A minibinder against the DUF2507 domain-containing protein from Paenibacillus

The starting design was a helical minibinder of 77 residues, set against a DUF2507 domain-containing protein from Paenibacillus, possibly a single domain of it. All structures and effects described here are a structural model's predictions, plausible but never checked by experiment.

Target sequence: MELVKISQYTALRLEHARKAGISESRLLDAVNFRDPAVFREAETEDFTYGDIFNYAEEHGEPLQQALQHGYRMTFNTRSGLKIWLEEAFRLDSRSDFTVGEGRIEGLRLTEAQLGRLKQALAVNWVIASEQAAADGVEVSLCLRALA

Starting binder sequence: SEEELADKLADEFTEEGLLFKDLFDMYANGKDEELKAFVAEVLADPHMKKALATVMEKYGPYFPSLIAYVEKLVEQQ

Folding the sequences together gives this model.
């Protein structure tokens, strides 16, 4: 089964809602009934939800399938990928990995997190290295054009 | 400062805001090879190409040197 594609705009908001503690069943209800009130407790200055359903409709983003079966992001900016890693994996870019020139390095991931990353990472990035580590897998990411 | 203005204008983690932040950071830090490679990837994605046009229109009045440089890179593609 091919994963549905969504923008990083949408992916960041889904992952932020998960990090904020909104359950999967409440997320599915929000999407199924187009109920933005579910996201109220997740809203911040950086993560607003007023346009999430209109954006998804305009871009043909199947939110229910993305929540239930996972997704691939269509394109990652370095900033968006950094934020996605922080939101989806509960990481802190100040201590848990290094953001560099067209690269993200020093990511220490569990096998489950690596599997999610391989599904979600947009095609303009590649996993440049994978190395076994004591606590999981250490990976680096690189812009495809610089690989 | 330009960095403070750039951070303020990139609020809400929007597609355009995140795109602008990347462009500004690479330009401001002299990362010419990274910026060229990034712009090439943006132009290869129809959705991001449209977002770039919006970024250039929205942020150009505040950062004319950055936008002029990006336009030059676009012409080279």
């Amino acid at each position: 089964m091919e994963l549905v594609k969504i923008s990083q705009y949408t992916a960041l908001r889904l992952e932020h809602a998960r990090k904020a503690g909104i359950s999967e069943s409440r997320l599915l209800d929000a999407v199924n009934f187009r109920d933005p009130a579910v996201f109220r407790e997740a809203e911040t200055e950086d993560f607003t939800y007023g346009d999430i359903f209109n954006y998804a409709e305009e871009h043909g983003e199947p939110l229910q399938q993305a929540l239930q079966h996972g997704y691939r992001m269509t394109f990652n900016t370095r900033s968006g990928l950094k934020i996605w890693l922080e939101e989806a994996f509960r990481l802190d870019s100040r201590s848990d990995f290094t953001v560099g020139e067209g690269r993200i390095e020093g990511l220490r991931l569990t096998e489950a997190q690596l599997g999610r990353l391989k599904q979600a990472l947009a095609v303009n990035w590649v996993i440049a290295s994978e190395q076994a580590a004591a606590d999981g897998v250490e990976v680096s990411l690189c812009l495809r054009a610089l690989a | 400062s330009e960095e403070e203005l750039a951070d303020k204008l990139a609020d809400e983690f929007t597609e355009e805001g995140l795109l602008f932040k990347d462009l500004f950071d690479m330009y401001a830090n002299g990362k010419d090879e990274e910026l060229k490679a990034f712009v090439a990837e943006v132009l290869a994605d129809p959705h991001m190409k449209k977002a770039l046009a919006t970024v250039m229109e929205k942020y150009g009045p505040y950062f004319p040197s950055l936008i002029a440089y990006v336009e030059k890179l676009v012409e080279q593609q």

At the end of the binder's first helix, Glu12 and the adjoining loop residue Phe13 made backbone hydrogen bonds to target Arg13. From the second helix, Glu15 hydrogen-bonded to target Gln8, and Asp22 to target Arg78 and Ser79. In the third, Glu34 lay beside target Glu101, and Glu41 formed a salt bridge with target Arg144. Binder Phe38, Glu41, Val42, Asp45 and Met48 gathered around target Phe75.

Each trial made two replacements in the baseline, the best design up to that point, so neither could be judged alone.

Trial 1. Changing glutamate 12 to threonine and glutamate 34 to lysine was predicted to be harmful. Thr12 kept the backbone bond to target Arg13, but Lys34 lost the contact with target Glu101 and the hydrogen bond to the backbone of Gly102. Packing also loosened farther along the third helix. These losses may have outweighed any relief from separating like charges.

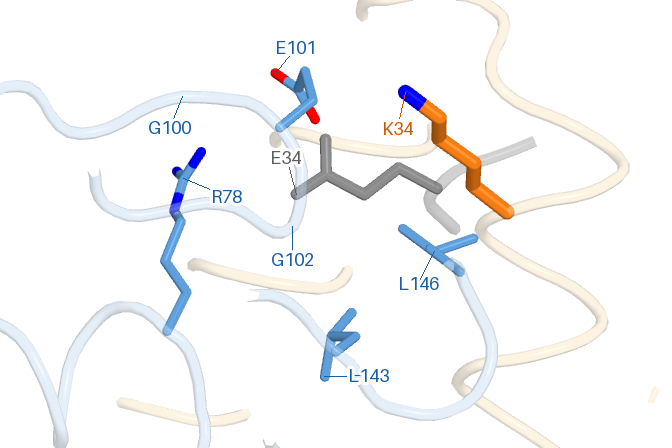
Glutamate 34 to lysine, with the old side chain gray, the new one orange, and target residues including Glu101, Gly102 and Leu146 blue. Here and below, any dashes link polar atoms that lie close in one sampled model; the description keeps to bonds found in a majority of the models.

Trial 2. Glutamate 34 to aspartate, with glutamate 41 to arginine, was predicted to be very harmful. The shorter Asp34 stayed near the negative charge of target Glu101 but no longer reached Gly102 or Leu146. Arg41 still touched target Phe75, although reversing the charge removed the salt bridge to Arg144.

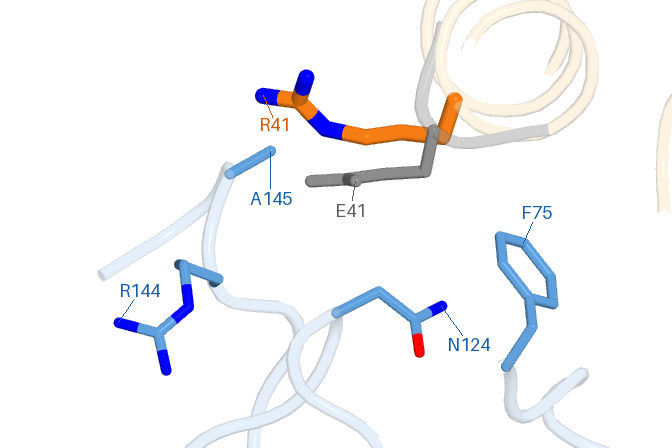
Glutamate 41 to arginine, beside target Phe75, Asn124 and Arg144.

Trial 3. For glutamate 15 to asparagine and glutamate 34 to lysine, the predicted effect was very harmful. The glutamates had hydrogen-bonded to target Gln8 and Gly102, respectively. The altered binder could not be placed reliably, leaving its new contacts unknown.

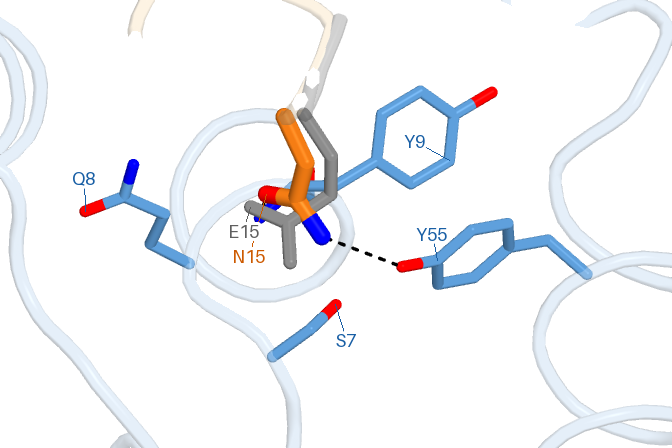
Glutamate 15 to asparagine, near target Gln8, Tyr9 and Tyr55.

Trial 4. The replacements phenylalanine 38 to tryptophan and glutamate 41 to asparagine were predicted to be severely harmful. Both original residues had rested against target Phe75, and no dependable arrangement emerged without them. A larger ring and a shorter polar side chain may have fitted poorly there.

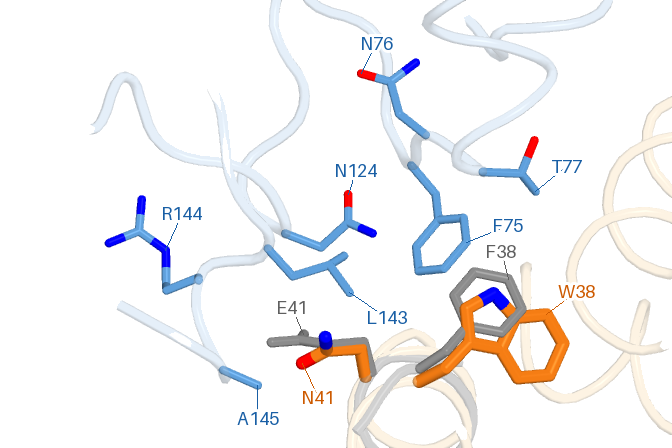
Glutamate 41 to asparagine and phenylalanine 38 to tryptophan, with target Phe75, Thr77 and Arg144.

Trial 5. Glutamate 34 to tyrosine and valine 42 to tyrosine together had a very harmful predicted effect. The binder's position became uncertain. Possibly the bulky rings could neither reproduce the bond from Glu34 to target Gly102 nor fit where Val42 had met target Phe75.

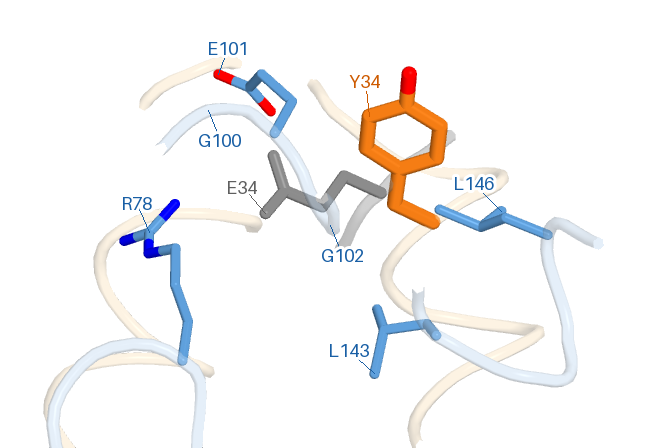
Glutamate 34 to tyrosine, among target Arg78, Glu101, Gly102 and Leu146.

Trial 6. Changing phenylalanine 13 to lysine and lysine 31 to serine was predicted to be helpful. Lys13 preserved the packing against target Asp46, Phe47 and Ile83 and added a salt bridge to Asp46, as suits a long hydrocarbon chain with a positive tip. Ser31 hydrogen-bonded to target Glu101, which Lys31 had only leaned against, and the backbone of binder Leu18 gained a bond to target Ser79. Both replacements entered the baseline.

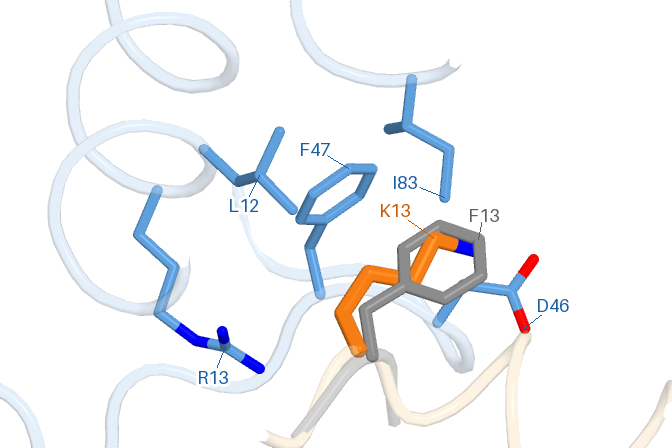
Phenylalanine 13 to lysine, beside target Asp46, Phe47 and Ile83.

Trial 7. Lysine 21 to serine, with glutamate 34 to lysine, was predicted to be harmful. Position 21 only grazed target Ser79 in either form. Glu34 by now had a salt bridge to target Arg78, which Lys34 traded for one to Glu101 while losing the bond to Gly102. The acid's partners seemed to matter more than matching the charge of Glu101.

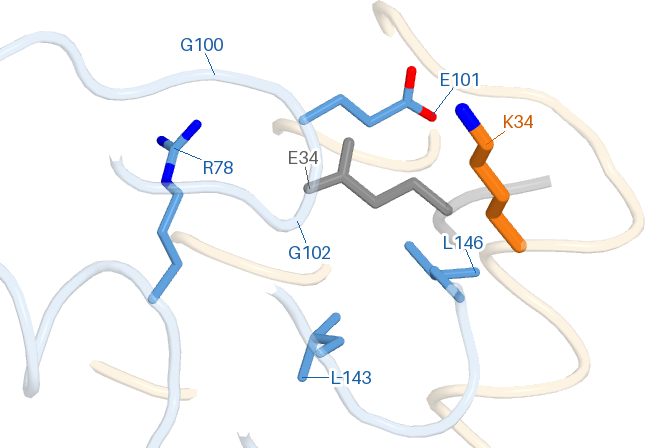
Glutamate 34 to lysine, with target Arg78, Glu101 and Gly102.

Trial 8. The pairing of threonine 14 to tryptophan with leucine 18 to proline was predicted to be very harmful. Trp14 reached target Tyr55, but Pro18 touched Thr77 in place of Ser79 and Gly80. Binder residues 12, 13 and 18 all lost their backbone bonds to the target. Proline lacks an amide hydrogen and may have distorted the second helix.

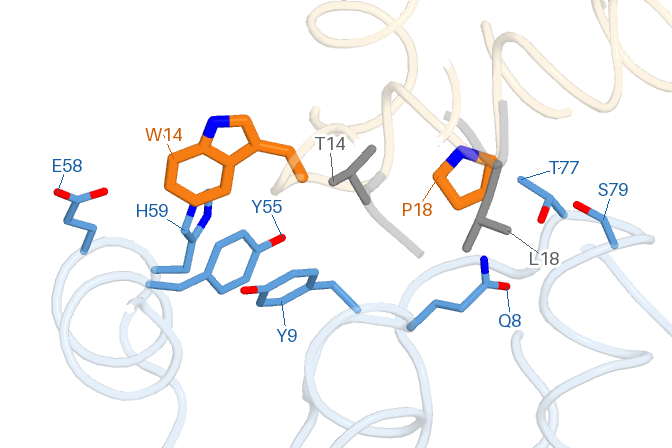
Leucine 18 to proline and threonine 14 to tryptophan, near target Tyr55, Thr77 and Ser79.

Trial 9. For phenylalanine 24 to tyrosine and glutamate 41 to glutamine, the predicted effect was helpful. Position 24 had no consistent contact with the target before or after. Glu41 already lacked its salt bridge to target Arg144 in this baseline. The neutral, equally long Gln41 kept the contacts with target Phe75 and Asn124 and the bond to the Ala145 backbone, and added packing against Ala145. This small difference may not explain the whole gain. Both replacements were carried forward.

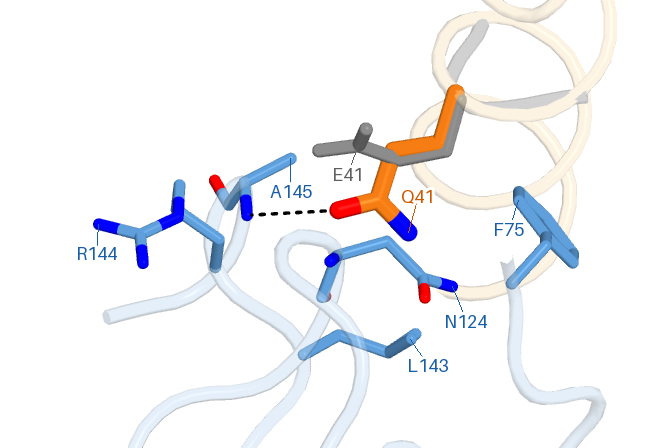
Glutamate 41 to glutamine, beside target Phe75, Asn124 and Ala145.

Trial 10. Glutamate 12 to glutamine and glutamate 15 to asparagine were predicted to be harmless but no improvement, so the baseline stood. Gln12 retained the backbone bond to target Arg13, while Asn15 left target Gln8 and Tyr9 for a hydrogen bond to Tyr55. This tolerance suggested that Asn15 alone did not account for trial 3, though the baselines differed.

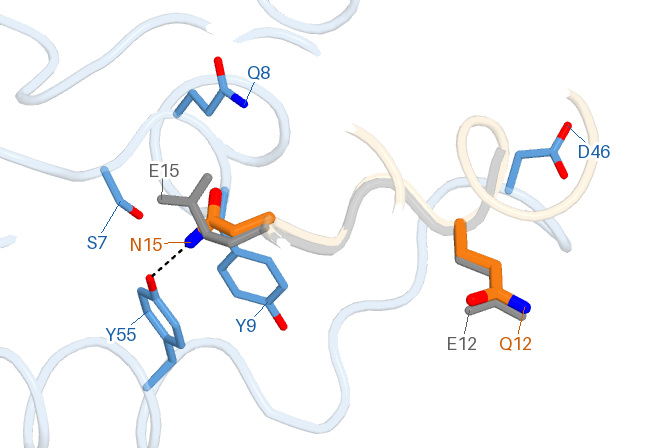
Glutamate 15 to asparagine and glutamate 12 to glutamine, with target Gln8, Tyr9, Asp46 and Tyr55.

Trial 11. Changing aspartate 11 to arginine and histidine 47 to glutamate was predicted to be neutral, and neither was kept. Arg11 lay against target Asp46, removing a pairing of like charges, but binder Lys13 lost its contact there. Glu47 scarcely reached target His59, on which the histidine had rested. Gains and losses may have cancelled.

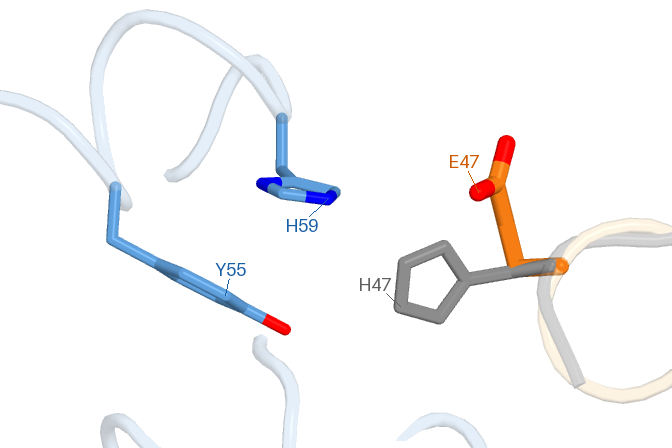
Histidine 47 to glutamate, near target Tyr55 and His59.

Trial 12. Lysine 21 to methionine and aspartate 45 to glutamate had a harmful predicted effect. As before, position 21 brushed target Ser79 and position 45 lay against Phe75. Binder His47 shifted from target His59 to Thr74, but the contacts offered no clear explanation.

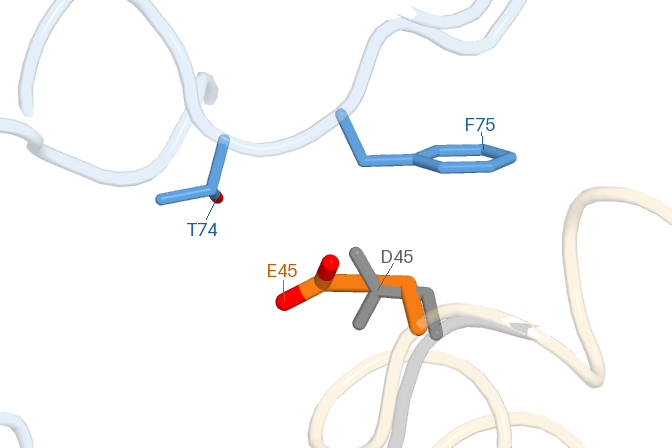
Aspartate 45 to glutamate, beside target Thr74 and Phe75.

Trial 13. Glutamate 12 to glycine, with alanine 37 to phenylalanine, was predicted to be very harmful. Gly12 kept its backbone bond, although glycine tends to destabilize helices. Alanine had touched target Leu146; Phe37 also reached Ala145, with which binder Gln41 lost both its hydrogen bond and its packing. The ring may have crowded the glutamine out.

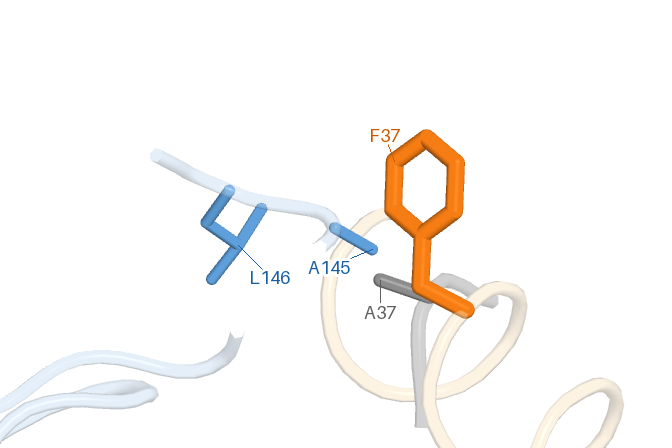
Alanine 37 to phenylalanine, with target Ala145 and Leu146.

Trial 14. The replacements leucine 18 to glutamine and aspartate 45 to phenylalanine were predicted to be severely harmful. Leu18 had covered target Ser79 and Gly80, and Asp45 had bordered Phe75. With no trustworthy model of the new complex, added polarity at the first site and bulk at the second remained only possible causes.

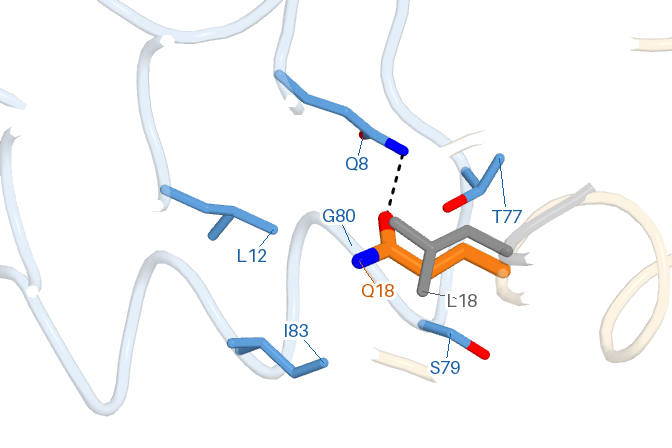
Leucine 18 to glutamine, among target Thr77, Ser79, Gly80 and Ile83.

Trial 15. Changing lysine 13 to tyrosine and glutamine 41 to glutamate was predicted to be harmful. Tyr13 left target Asp46 but gained packing against Leu12 and His16 and a hydrogen bond to Glu87. Glu41 kept the glutamine's contacts. The contacts did not readily explain the decline, which may have reflected the changes in charge.

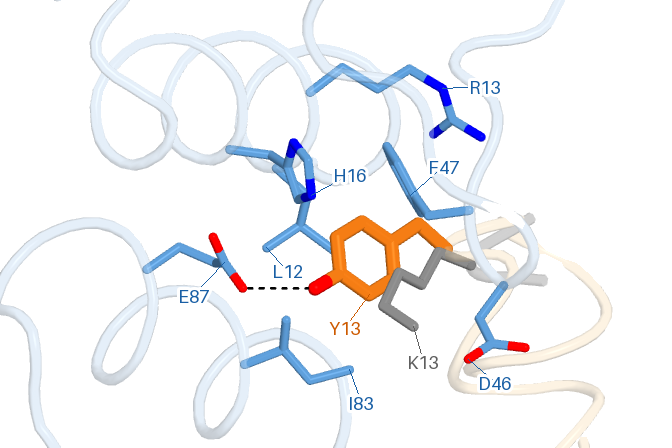
Lysine 13 to tyrosine, near target Leu12, His16, Asp46 and Glu87.

Trial 16. For glutamate 15 to arginine and aspartate 25 to phenylalanine, the predicted effect was very harmful. Glu15 had hydrogen-bonded to target Gln8, and Asp25 had formed a salt bridge with target Arg78. Phenylalanine cannot supply that bridge, but the new binder's placement was too uncertain to establish a cause.

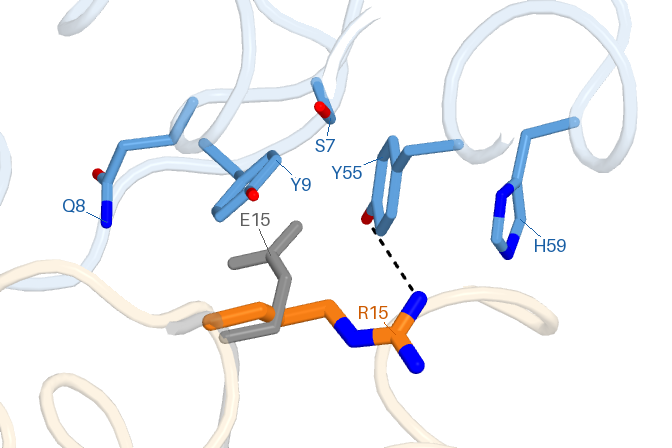
Glutamate 15 to arginine, with target Gln8, Tyr9, Tyr55 and His59.

Trial 17. Aspartate 11 to glycine and aspartate 22 to glutamate were together predicted to be very harmful. Gly11 removed a negative charge near target Asp46, perhaps at a cost to helix stability. Glu22 still bonded to the backbone of target Arg78 but lost the bonds to the backbone and side chain of Ser79. Its extra methylene probably spoiled a close geometric fit.

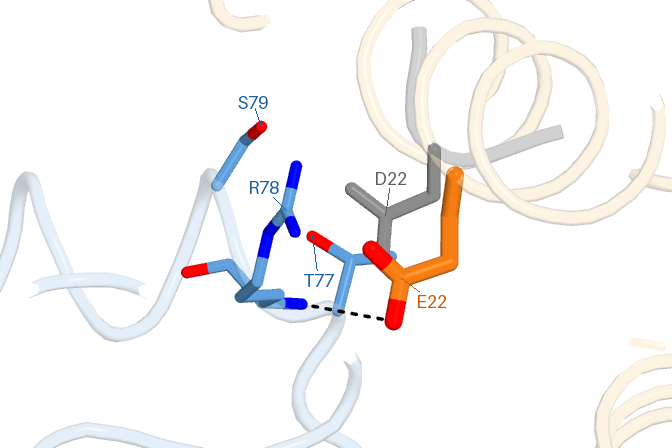
Aspartate 22 to glutamate, beside target Thr77, Arg78 and Ser79.

Trial 18. Lysine 13 to arginine, with serine 31 to threonine, was predicted to be harmless, with no gain to displace the baseline. The new arginine stayed against target Phe47 and Ile83 and exchanged contact with Asp46 for a salt bridge to Glu87. That may have offset the loss of the hydrogen bond from position 31 to target Glu101.

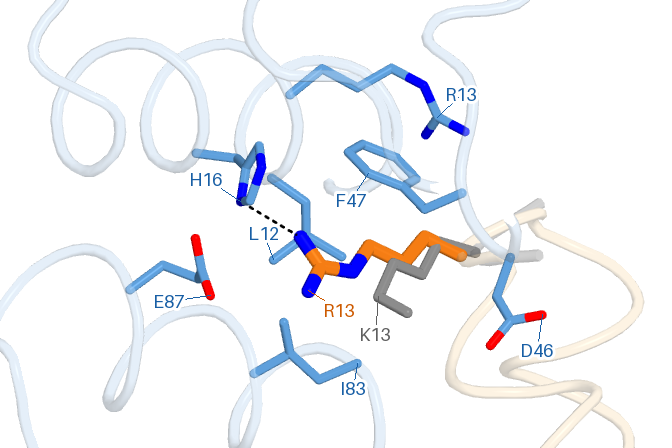
Binder lysine 13 to arginine, among target Asp46, Phe47, Ile83 and Glu87.

The best design came from trial 9 and was predicted to be far better than the start. It carried phenylalanine 13 to lysine, phenylalanine 24 to tyrosine, lysine 31 to serine and glutamate 41 to glutamine, and its interface was modelled with confidence.

Final binder sequence: SEEELADKLADEKTEEGLLFKDLYDMYANGSDEELKAFVAQVLADPHMKKALATVMEKYGPYFPSLIAYVEKLVEQQ

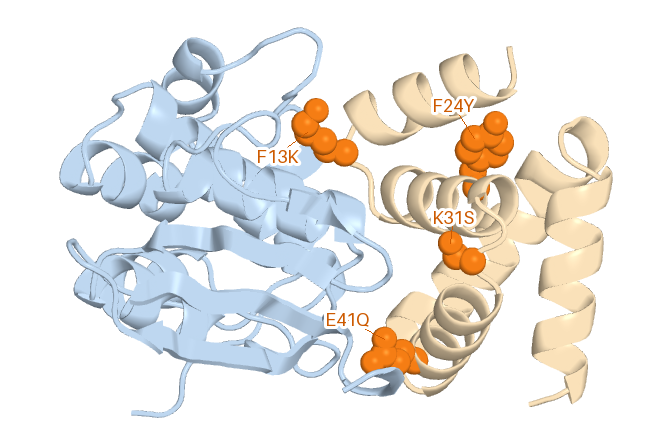
The whole final complex, with the target pale blue, the binder pale orange and the side chains that differ from the start as orange spheres.

Within the limits of paired replacements, the predictions favored a binder that surrounded target Arg78 with acids: Asp22 for hydrogen bonds to it and Ser79, Asp25 for a salt bridge, and Glu34 for both a bridge and a bond to target Gly102. Length appeared to matter at positions 22 and 34, and every trial replacing Glu34 fared worse despite the nearby target Glu101. Around target Phe75, the favored design kept hydrophobic Phe38, Val42 and Met48, bordered by Asp45 and a neutral Gln41. Binder Leu18 covered target Ser79 and Gly80, and a small Ala37 left room at target Ala145.

The predictions also favored a long, positive side chain at binder position 13, able to lie against target Phe47 and Ile83 near an acid, together with a small hydroxyl residue at 31. Tyr24 accompanied a gain without a clear interface role, and positions 11, 12, 15 and 47 tolerated some polar alternatives. The replacements to avoid, judging by the pairs in which they appeared, were glycine in the first helix, proline or glutamine at 18, any departure from the acids at 22, 25 and 34, arginine or asparagine at 41, and larger aromatic side chains at 37, 38, 42 or 45.